A binder for this site on a putative transcriptional regulator from Desulfomonile tiedjei faces a mixed surface. Nonpolar side chains lie beside lysines and acidic residues, across helices, strands and a glycine-containing loop, so covering one kind of group risks burying another away from water. The binder is an antibody Fv with a heavy chain (HC) and a light chain (LC), and numbering runs sequentially along each chain. All structures and binding changes are computed predictions, unconfirmed by measurement.

Target: MNEPTRTQYETGEETEDLTELFNEIKKLEFSREAEIFKALGHPVRLKIVYGLLKVGGCNVKNMQECLGLHQATVSQHLIHLKSRGIITSTRQGLEMIYSVTDVWAKCIVDNIEKKLKESQS

Starting design: VH: EVQLVESGGGLVQPGGSLRLSCAASGFTFSSYSMNWVRQAPGKGLEWVANIKGIYGLQYYVDSVRGRFTISRDNAKNSLYLQMNSLRAEDTAVYYCARDLNPIGGGFSSAFEYWGQGTLVTVSS VL: DIQMTQSPSTLSASVGDRVTITCRASQSVFDFLAWYQQKPRKAPKLLIYKASTLQSGVPSRFSGSGSGTEFTLTISSLQPDDFATYYCQQDIVYPYTFGGGTKVEIK

Structure prediction before any mutation:
């Protein structure tokens, strides 16, 4: 597709600047980032990830008690998070322990907490 | 004053076992994740294992998974590393280290306090 | 695993010099990076965490900068007490990994 904006702008240096900007934007993928935001863009899943980071991991029963949710609801969200590589599960004894493994998820939650603490003062 | 004191190092043959201990004082032990970090003679630092203060979730570097077991006794303010099937490449000074932040604190896991280390030598 | 690469491996400097040590991560660790100082036969000492936050009791001549994949530890005016080995460490995900170290030597 040609760069039609060139004919709509004054000639000269400003037209060339916008063309380079648009070319840079077209190269961006954002695929993984968008999946992370979609997964964390649910209040329950955000609470799960926040809690797992705060305690370092836990089992489904502890998450149910903490969140006040039915097991089926918690399990659905865990499957959603795990299938996208945000959390992982490890067997320790008879329990399945979940923990956060995604670097983007940890960064996002860290920044959300900083904003929340600023608004609480 | 926060203190971490390792013990239990020594000379062991390949295939042998040792149990390292770390006595902690000066802080609420159960509130912090604890780590073992090792350093082979003349080499750099390598994180070995972590255990969380609540729920006891354990993490290991791949080279020790299945051979080493990290554990803790919060009533005794003690951290342990059970090392089985030892190899020559496990020879190192082993440090006990505490995470910077307690459970419920910030998300950085830098190591604020370190013990002085205990030497493990695996040699025929 | 996130690989951490330090450069240089060895650095010779005089008292009073500005010293810069570089750490590169194989993928973004955002600002989850720490710096340690280690002297022979002693445990490492935490200098900086979260890329740029100075640990309590660390002299202000130490500073950290960077984010993402490239980080710098700077000593603004090298002192005799600063001849040591320095390590970077990412603390965003397990396994936590260290750089190979930078030995700062006199002259």
């Amino acid at each position: 597709m040609n760069e039609p904006t060139r004919t709509q702008y004054e000639t000269g240096e400003e037209t060339e600047d916008l063309t380079e900007l648009f070319n840079e934007i077209k190269k961006l993928e954002f695929s993984r980032e968008a999946e992370i935001f979609k997964a964390l863009g649910h209040p329950v899943r955000l609470k799960i990830v926040y809690g797992l980071l705060k305690v370092g991991g836990c089992n489904v029963k502890n998450m149910q008690e903490c969140l006040g949710l039915h097991q089926a609801t918690v399990s659905q969200h865990l499957i959603h998070l795990k299938s996208r590589g945000i959390i992982t599960s490890t067997r320790q004894g008879l329990e399945m322990i979940y923990s956060v493994t995604d670097v983007w998820a940890k960064c996002i939650v860290d920044n959300i907490e900083k904003k929340l603490k600023e608004s609480q003062s | 004053e926060v203190q971490l004191v390792e013990s239990g190092g020594g000379l062991v043959q390949p295939g042998g076992s040792l149990r390292l201990s770390c006595a902690a004082s000066g802080f609420t032990f159960s509130s912090y994740s604890m780590n073992w970090v090792r350093q082979a003679p003349g080499k750099g630092l390598e994180w070995v294992a972590n255990i969380k203060g609540i729920y006891g979730l354990q993490y290991y570097v791949d080279s020790v998974r299945g051979r080493f077991t990290i554990s803790r006794d919060n009533a005794k303010n003690s951290l342990y590393l059970q090392m089985n099937s030892l190899r020559a490449e496990d020879t190192a000074v082993y440090y006990c280290a505490r995470d910077l932040n307690p459970i419920g604190g910030g998300f950085s896991s830098a190591f604020e306090y370190w013990g002085q280390g205990t030497l493990v030598t695996v040699s025929s | 695993d996130i690989q951490m690469t330090q450069s240089p491996s060895t650095l010779s400097a005089s008292v009073g010099d500005r010293v810069t040590i570089t750490c590169r991560a194989s993928q973004s660790v955002f600002d989850f990076l720490a710096w340690y100082q280690q002297k022979p036969r002693k445990a490492p000492k935490l200098l900086i965490y979260k890329a740029s936050t100075l640990q309590s009791g660390v002299p202000s001549r130490f500073s950290g900068s960077g984010s993402g994949t490239e980080f710098t530890l700077t000593i603004s005016s090298l002192q005799p007490d600063d001849f040591a080995t320095y390590y970077c460490q990412q603390d965003i995900v397990y396994p936590y990994t260290f750089g190979g170290g930078t030995k700062v030597e006199i002259k």

Each round is built on the best design so far, called the reference.

In round 1, HC Gly104Asp is predicted to be a neutral change for binding. The glycine, in CDR-H3, hydrogen-bonds through its backbone to target Lys54. The aspartate gives this up and only grazes target Lys54 and Lys117, forming no salt bridge. The contacts do not explain why the loss is tolerated, and the starting design remains the reference.

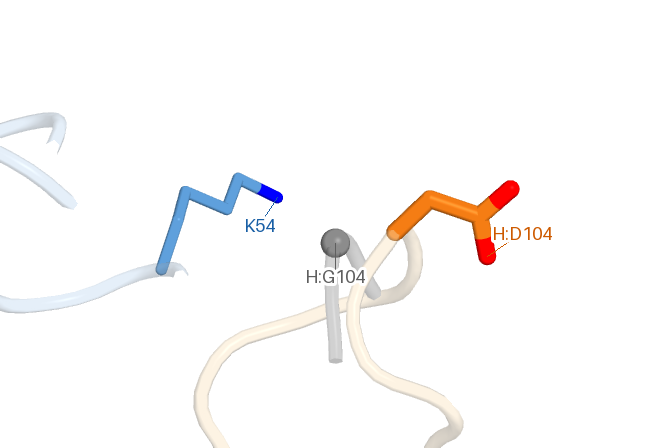
HC Gly104Asp beside target Lys54, with the old side chain in gray, the new one in orange and target residues in blue. The close-ups each come from a single predicted structure, whose polar contacts are dashed; the text goes by what most predictions agree on, which may be fewer bonds.

In round 2, predicted binding after HC Tyr59Asp/Phe107Tyr with LC Phe32Val deteriorates sharply. In the reference, HC Tyr59 hydrogen-bonds to target Gly56 and Ser99. HC Phe107 lies against target Tyr50, Leu53, Lys54, Val109, Asp110 and Glu113, while LC Phe32 covers target Lys106 and Asp110. The variant cannot be placed reliably and is discarded. Removing two rings and adding a hydroxyl to a third may disrupt packing, but the effects are not separable.

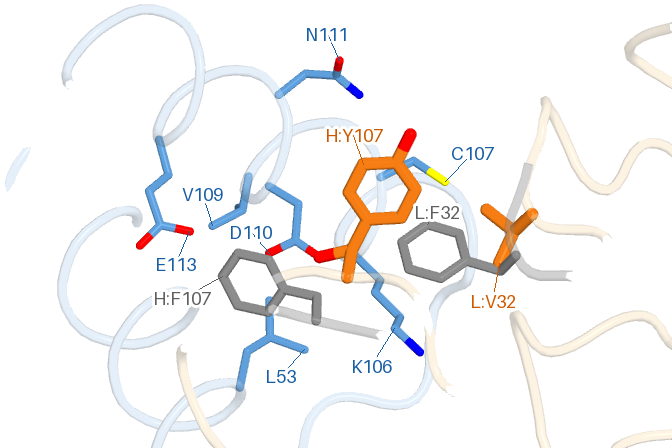
HC Phe107Tyr and LC Phe32Val near target Leu53, Lys106, Val109, Asp110 and Glu113.

For round 3, HC Tyr55Gly/Gly104Glu/Phe107His appears to hurt predicted binding severely. It removes the CDR-H2 ring that rests on target Val55, Cys58 and Asn62, and makes two CDR-H3 positions more polar. No dependable complex emerges. Lost nonpolar contact is a plausible cause, and the set is dropped.

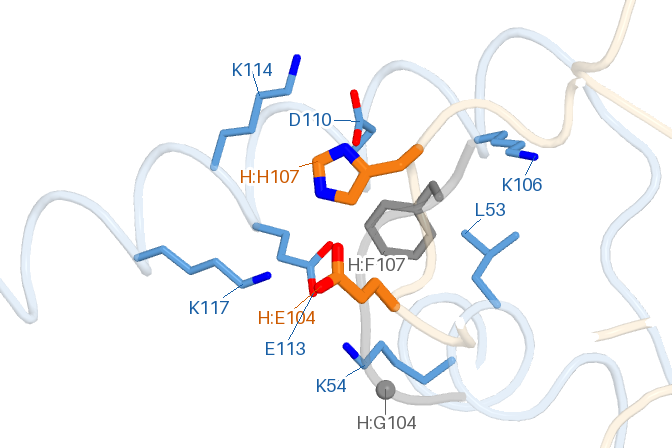
HC Phe107His/Gly104Glu near target Leu53, Lys54, Lys106, Asp110 and Glu113.

The round 4 variant, HC Lys52Arg/Ile54Pro/Gln58Lys, is predicted to bind about as strongly as the reference. HC Arg52 keeps the contact with target Gly56 and adds a hydrogen bond to the backbone of target Leu53. HC Pro54 sits more closely on target Val55, but HC Ile103 leaves it, and position 58 loses its backbone hydrogen bond to target Gln92. These changes may cancel, and the reference stands.

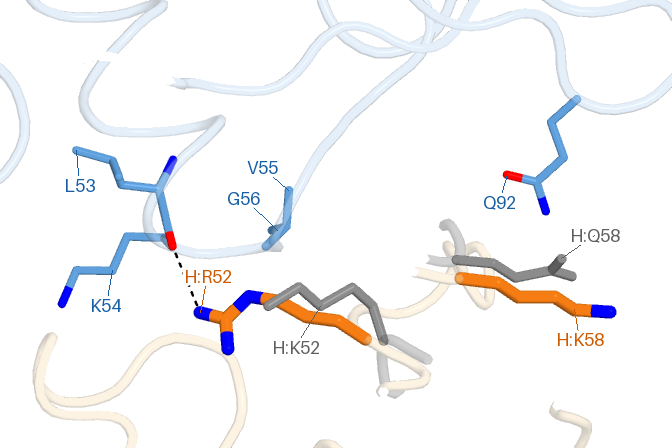
HC Lys52Arg/Gln58Lys with target Leu53, Gly56 and Gln92.

With HC Gly105Asp and LC Phe30Ser/Asp31Phe included, the round 5 binder is expected to underperform the reference by a wide margin. Originally, the HC Gly105 backbone bonds to target Lys54, LC Phe30 covers target Val103, Trp104 and Cys107, and LC Asp31 sits near the like charge of target Asp110. The variant's placement is uncertain. Any relief of repulsion may be outweighed by uncovering the hydrophobic patch, and the set is rejected.

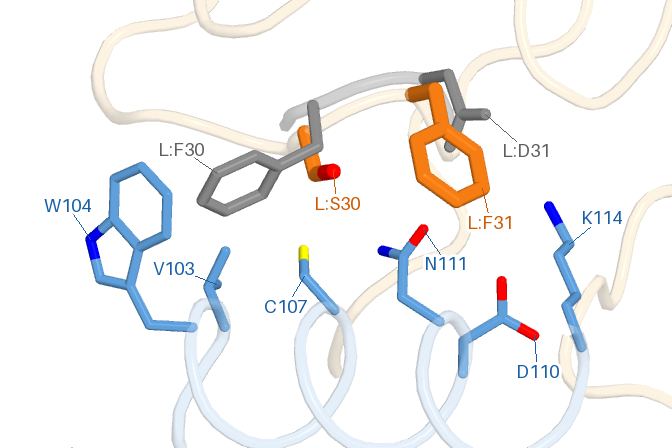
LC Phe30Ser/Asp31Phe near target Val103, Trp104, Cys107 and Asp110.

Introduced in round 6, HC Gly104Leu with LC Lys50Asn is a predicted setback. LC Lys50, in CDR-L2, forms a salt bridge with target Asp110, although it also lies near target Lys114. A neutral asparagine cannot supply that bridge, and leucine restricts the CDR-H3 backbone more than glycine does. No trustworthy model distinguishes these explanations, and neither substitution is kept.

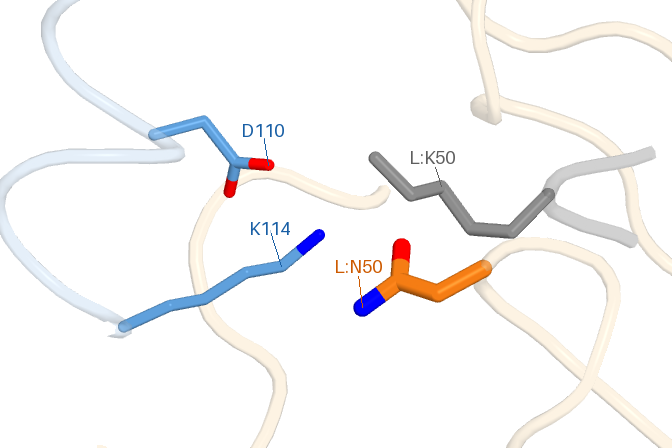
LC Lys50Asn with target Asp110 and Lys114.

In round 7, modelled binding after HC Leu57Tyr with LC Ile92Gln/Val93His falls steeply. HC Leu57 ordinarily meets target Gln92 and Ile97 on the strands, and both CDR-L3 residues rest on target Val103. The variant finds no well-defined position and is set aside. Polar groups against that valine could be costly, as could the bulkier tyrosine.

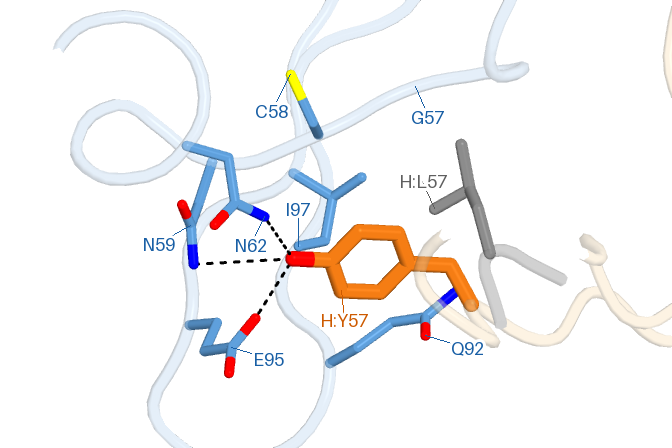
HC Leu57Tyr near target Cys58, Gln92 and Ile97.

Round 8 tests LC Phe30Lys alone, which appears to weaken predicted binding greatly. A flexible, charged side chain replaces the CDR-L1 ring on target Val103, Trp104 and Cys107, and the complex is no longer modelled with confidence. Together with round 5, this suggests that the patch needs a hydrophobic partner. The phenylalanine stays.

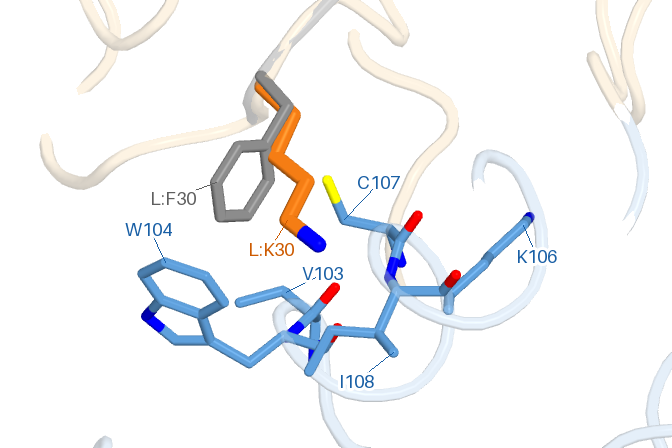
LC Phe30Lys, laid onto the earlier design's pose, with target Val103, Trp104 and Cys107.

The round 9 variant, LC Ile92Asp, is computed to bind far less strongly than the reference. Isoleucine contacts target Val103 with its side chain and bonds to target Lys106 through its backbone. Despite that nearby lysine, aspartate yields no reliable arrangement, probably because a carboxylate is costly to bury against valine. It is not retained.

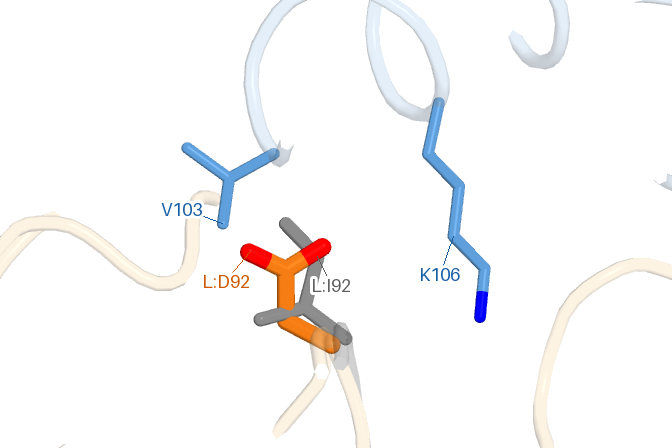
LC Ile92Asp, laid onto the earlier design's pose, with target Val103 and Lys106.

Carrying HC Leu57Met/Ile103Glu/Gly105Trp, the round 10 binder is expected to track the reference closely. Methionine keeps target Ile97 and exchanges target Gln92 for Gly57 and Cys58. HC Glu103 only skims target Val55, which HC Ile54 now covers, and HC Trp105 loses the backbone bond to target Lys54. This edge of the interface seems able to redistribute its contacts, and the reference is unchanged.

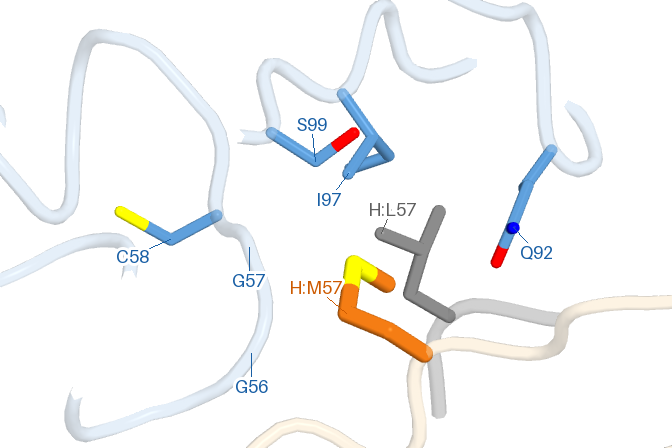
HC Leu57Met with target Gly57, Cys58, Gln92 and Ile97.

In round 11, LC Val93Thr is a predicted improvement. Threonine has the branched shape of valine and still rests on target Val103, with no new hydrogen bond of its own. Elsewhere, HC Tyr55 shifts from target Asn62 to a hydrogen bond with target Asn59, HC Ile54 replaces HC Ile103 on target Val55, and HC Gly104 loses its bond to the backbone of target Lys54. The local contacts do not account for the gain. This variant becomes the reference.

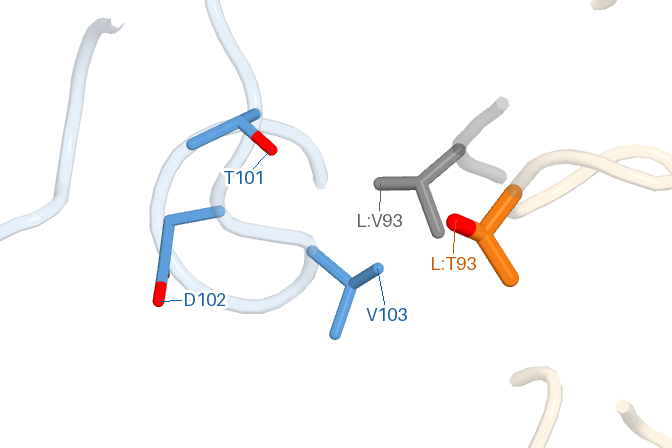
LC Val93Thr beside target Thr101, Asp102 and Val103.

In round 12, predicted binding after HC Tyr59Arg with LC Ile92Val improves. The tyrosine had come to make only marginal contact with target Ser99, whereas the long arginine hydrogen-bonds to it. LC Val92 preserves nonpolar contact with target Val103 and restores the backbone bond to target Lys106. HC Ile54 and Gly104 pair with the backbones of target Val55 and Lys54, and HC Ile103 returns to target Val55, though HC Lys52 leaves target Gly56. The added hydrogen bonds may explain the gain, and both substitutions are carried forward.

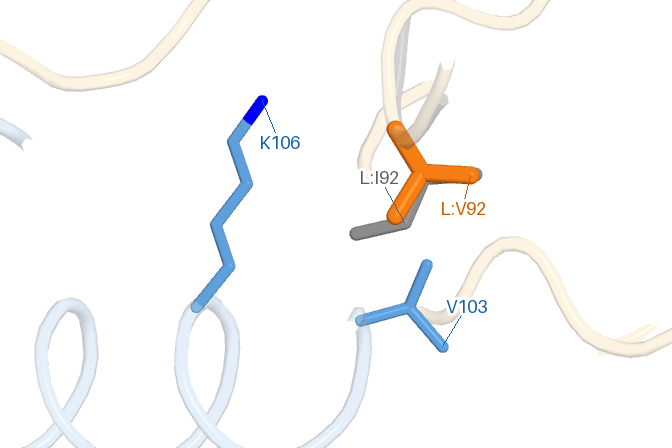
LC Ile92Val with target Val103 and Lys106.

For round 13, HC Gly104Gln appears to hurt predicted binding. Glutamine makes no lasting target contact, so the bonds to target Lys54 disappear, as do those from HC Ile54 to target Val55 and HC Tyr55 to target Asn59. Since aspartate was tolerated here in round 1, the cost may come from this wider loosening more than from a strict need for glycine. The reference is kept.

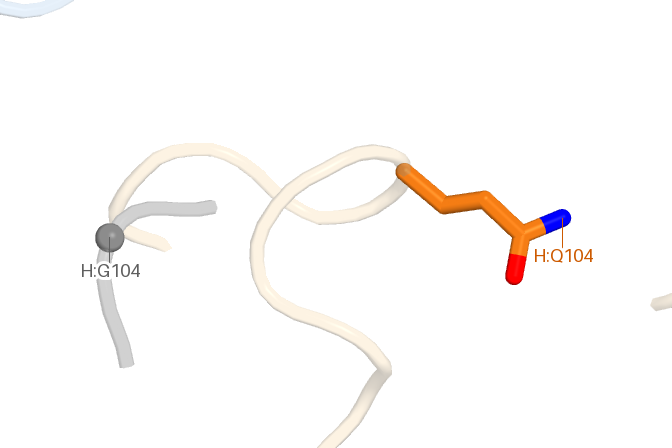
HC Gly104Gln, with the old binder laid onto the new pose and no target residue close enough to draw.

The round 14 variant, HC Phe107Leu/Ser109Glu with LC Tyr94Pro, is predicted to bind more strongly than the reference. Leucine covers less of the target than phenylalanine did, but keeps target Leu53 and Asp110 and adds packing and a backbone bond to target Lys106. HC Glu109 forms a salt bridge with that lysine, where serine made no steady contact. LC position 94 stays clear of the target, and HC Tyr55 loses its bonds to target Asn59 and Gln92. Fuller engagement of the lysine is a likely explanation, although no substitution is isolated. All three enter the reference.

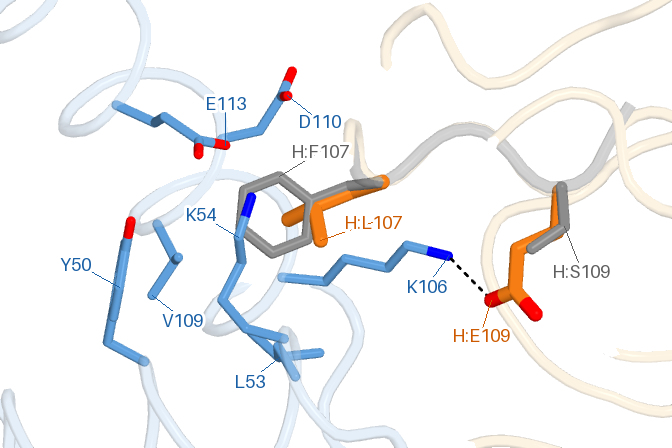
HC Phe107Leu/Ser109Glu near target Leu53, Lys106 and Asp110.

With LC Phe32Trp/Val92Ile included, the round 15 binder is expected to underperform the reference. Both larger residues keep their predecessors' partners, target Lys106 and Asp110 for position 32 and target Val103 and Lys106 for position 92. However, HC Leu107 loses its hold on target Lys106, and LC Asp91 loses its backbone bond to it. Added bulk may disturb the fit around this lysine, and the pair is not adopted.

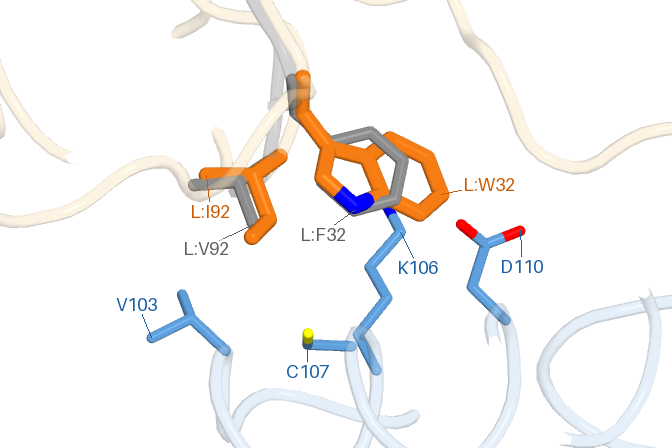
LC Phe32Trp/Val92Ile with target Val103, Lys106 and Asp110.

The best design is therefore the round 14 variant, combining HC Tyr59Arg/Phe107Leu/Ser109Glu with LC Ile92Val/Val93Thr/Tyr94Pro. It is predicted to bind far better than the start, with moderate confidence in the modelled interface. The HC Arg59 bond to target Ser99 is absent from this model.

Final design: VH: EVQLVESGGGLVQPGGSLRLSCAASGFTFSSYSMNWVRQAPGKGLEWVANIKGIYGLQRYVDSVRGRFTISRDNAKNSLYLQMNSLRAEDTAVYYCARDLNPIGGGLSEAFEYWGQGTLVTVSS VL: DIQMTQSPSTLSASVGDRVTITCRASQSVFDFLAWYQQKPRKAPKLLIYKASTLQSGVPSRFSGSGSGTEFTLTISSLQPDDFATYYCQQDVTPPYTFGGGTKVEIK

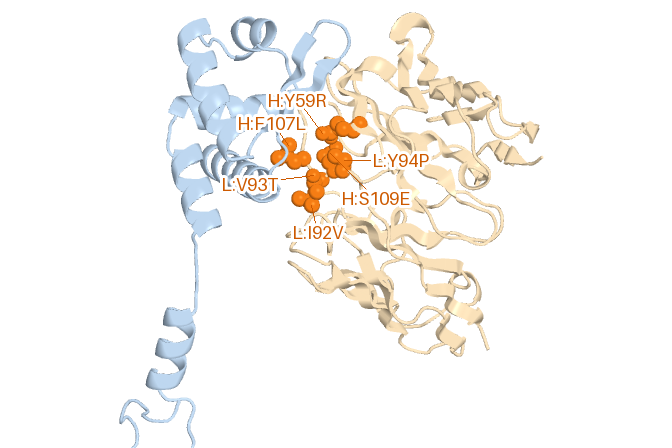
The final complex, with the target in pale blue, the binder in pale orange and side chains that differ from the start as orange spheres.

The predictions favor hydrophobic cover for the target helix bearing Val103, Trp104 and Cys107, with phenylalanine at LC 30, a compact nonpolar residue at LC 92 and threonine at LC 93. Charged replacements at LC 30 and 92 are the clearest things to avoid. On evidence from combined substitutions, they favor surrounding target Lys106 with HC Leu107, LC Phe32, backbone hydrogen bonds and the carboxylate of HC Glu109, without extra bulk, while LC Lys50 pairs with target Asp110. Around target Lys54 and Val55 they favor backbone pairing through HC Gly104 and Ile54, with HC Tyr55 and Leu57 resting on target Cys58 and Ile97, respectively. This heavy-chain edge tolerates more variation, but no side chain added at HC 104 brings a predicted gain.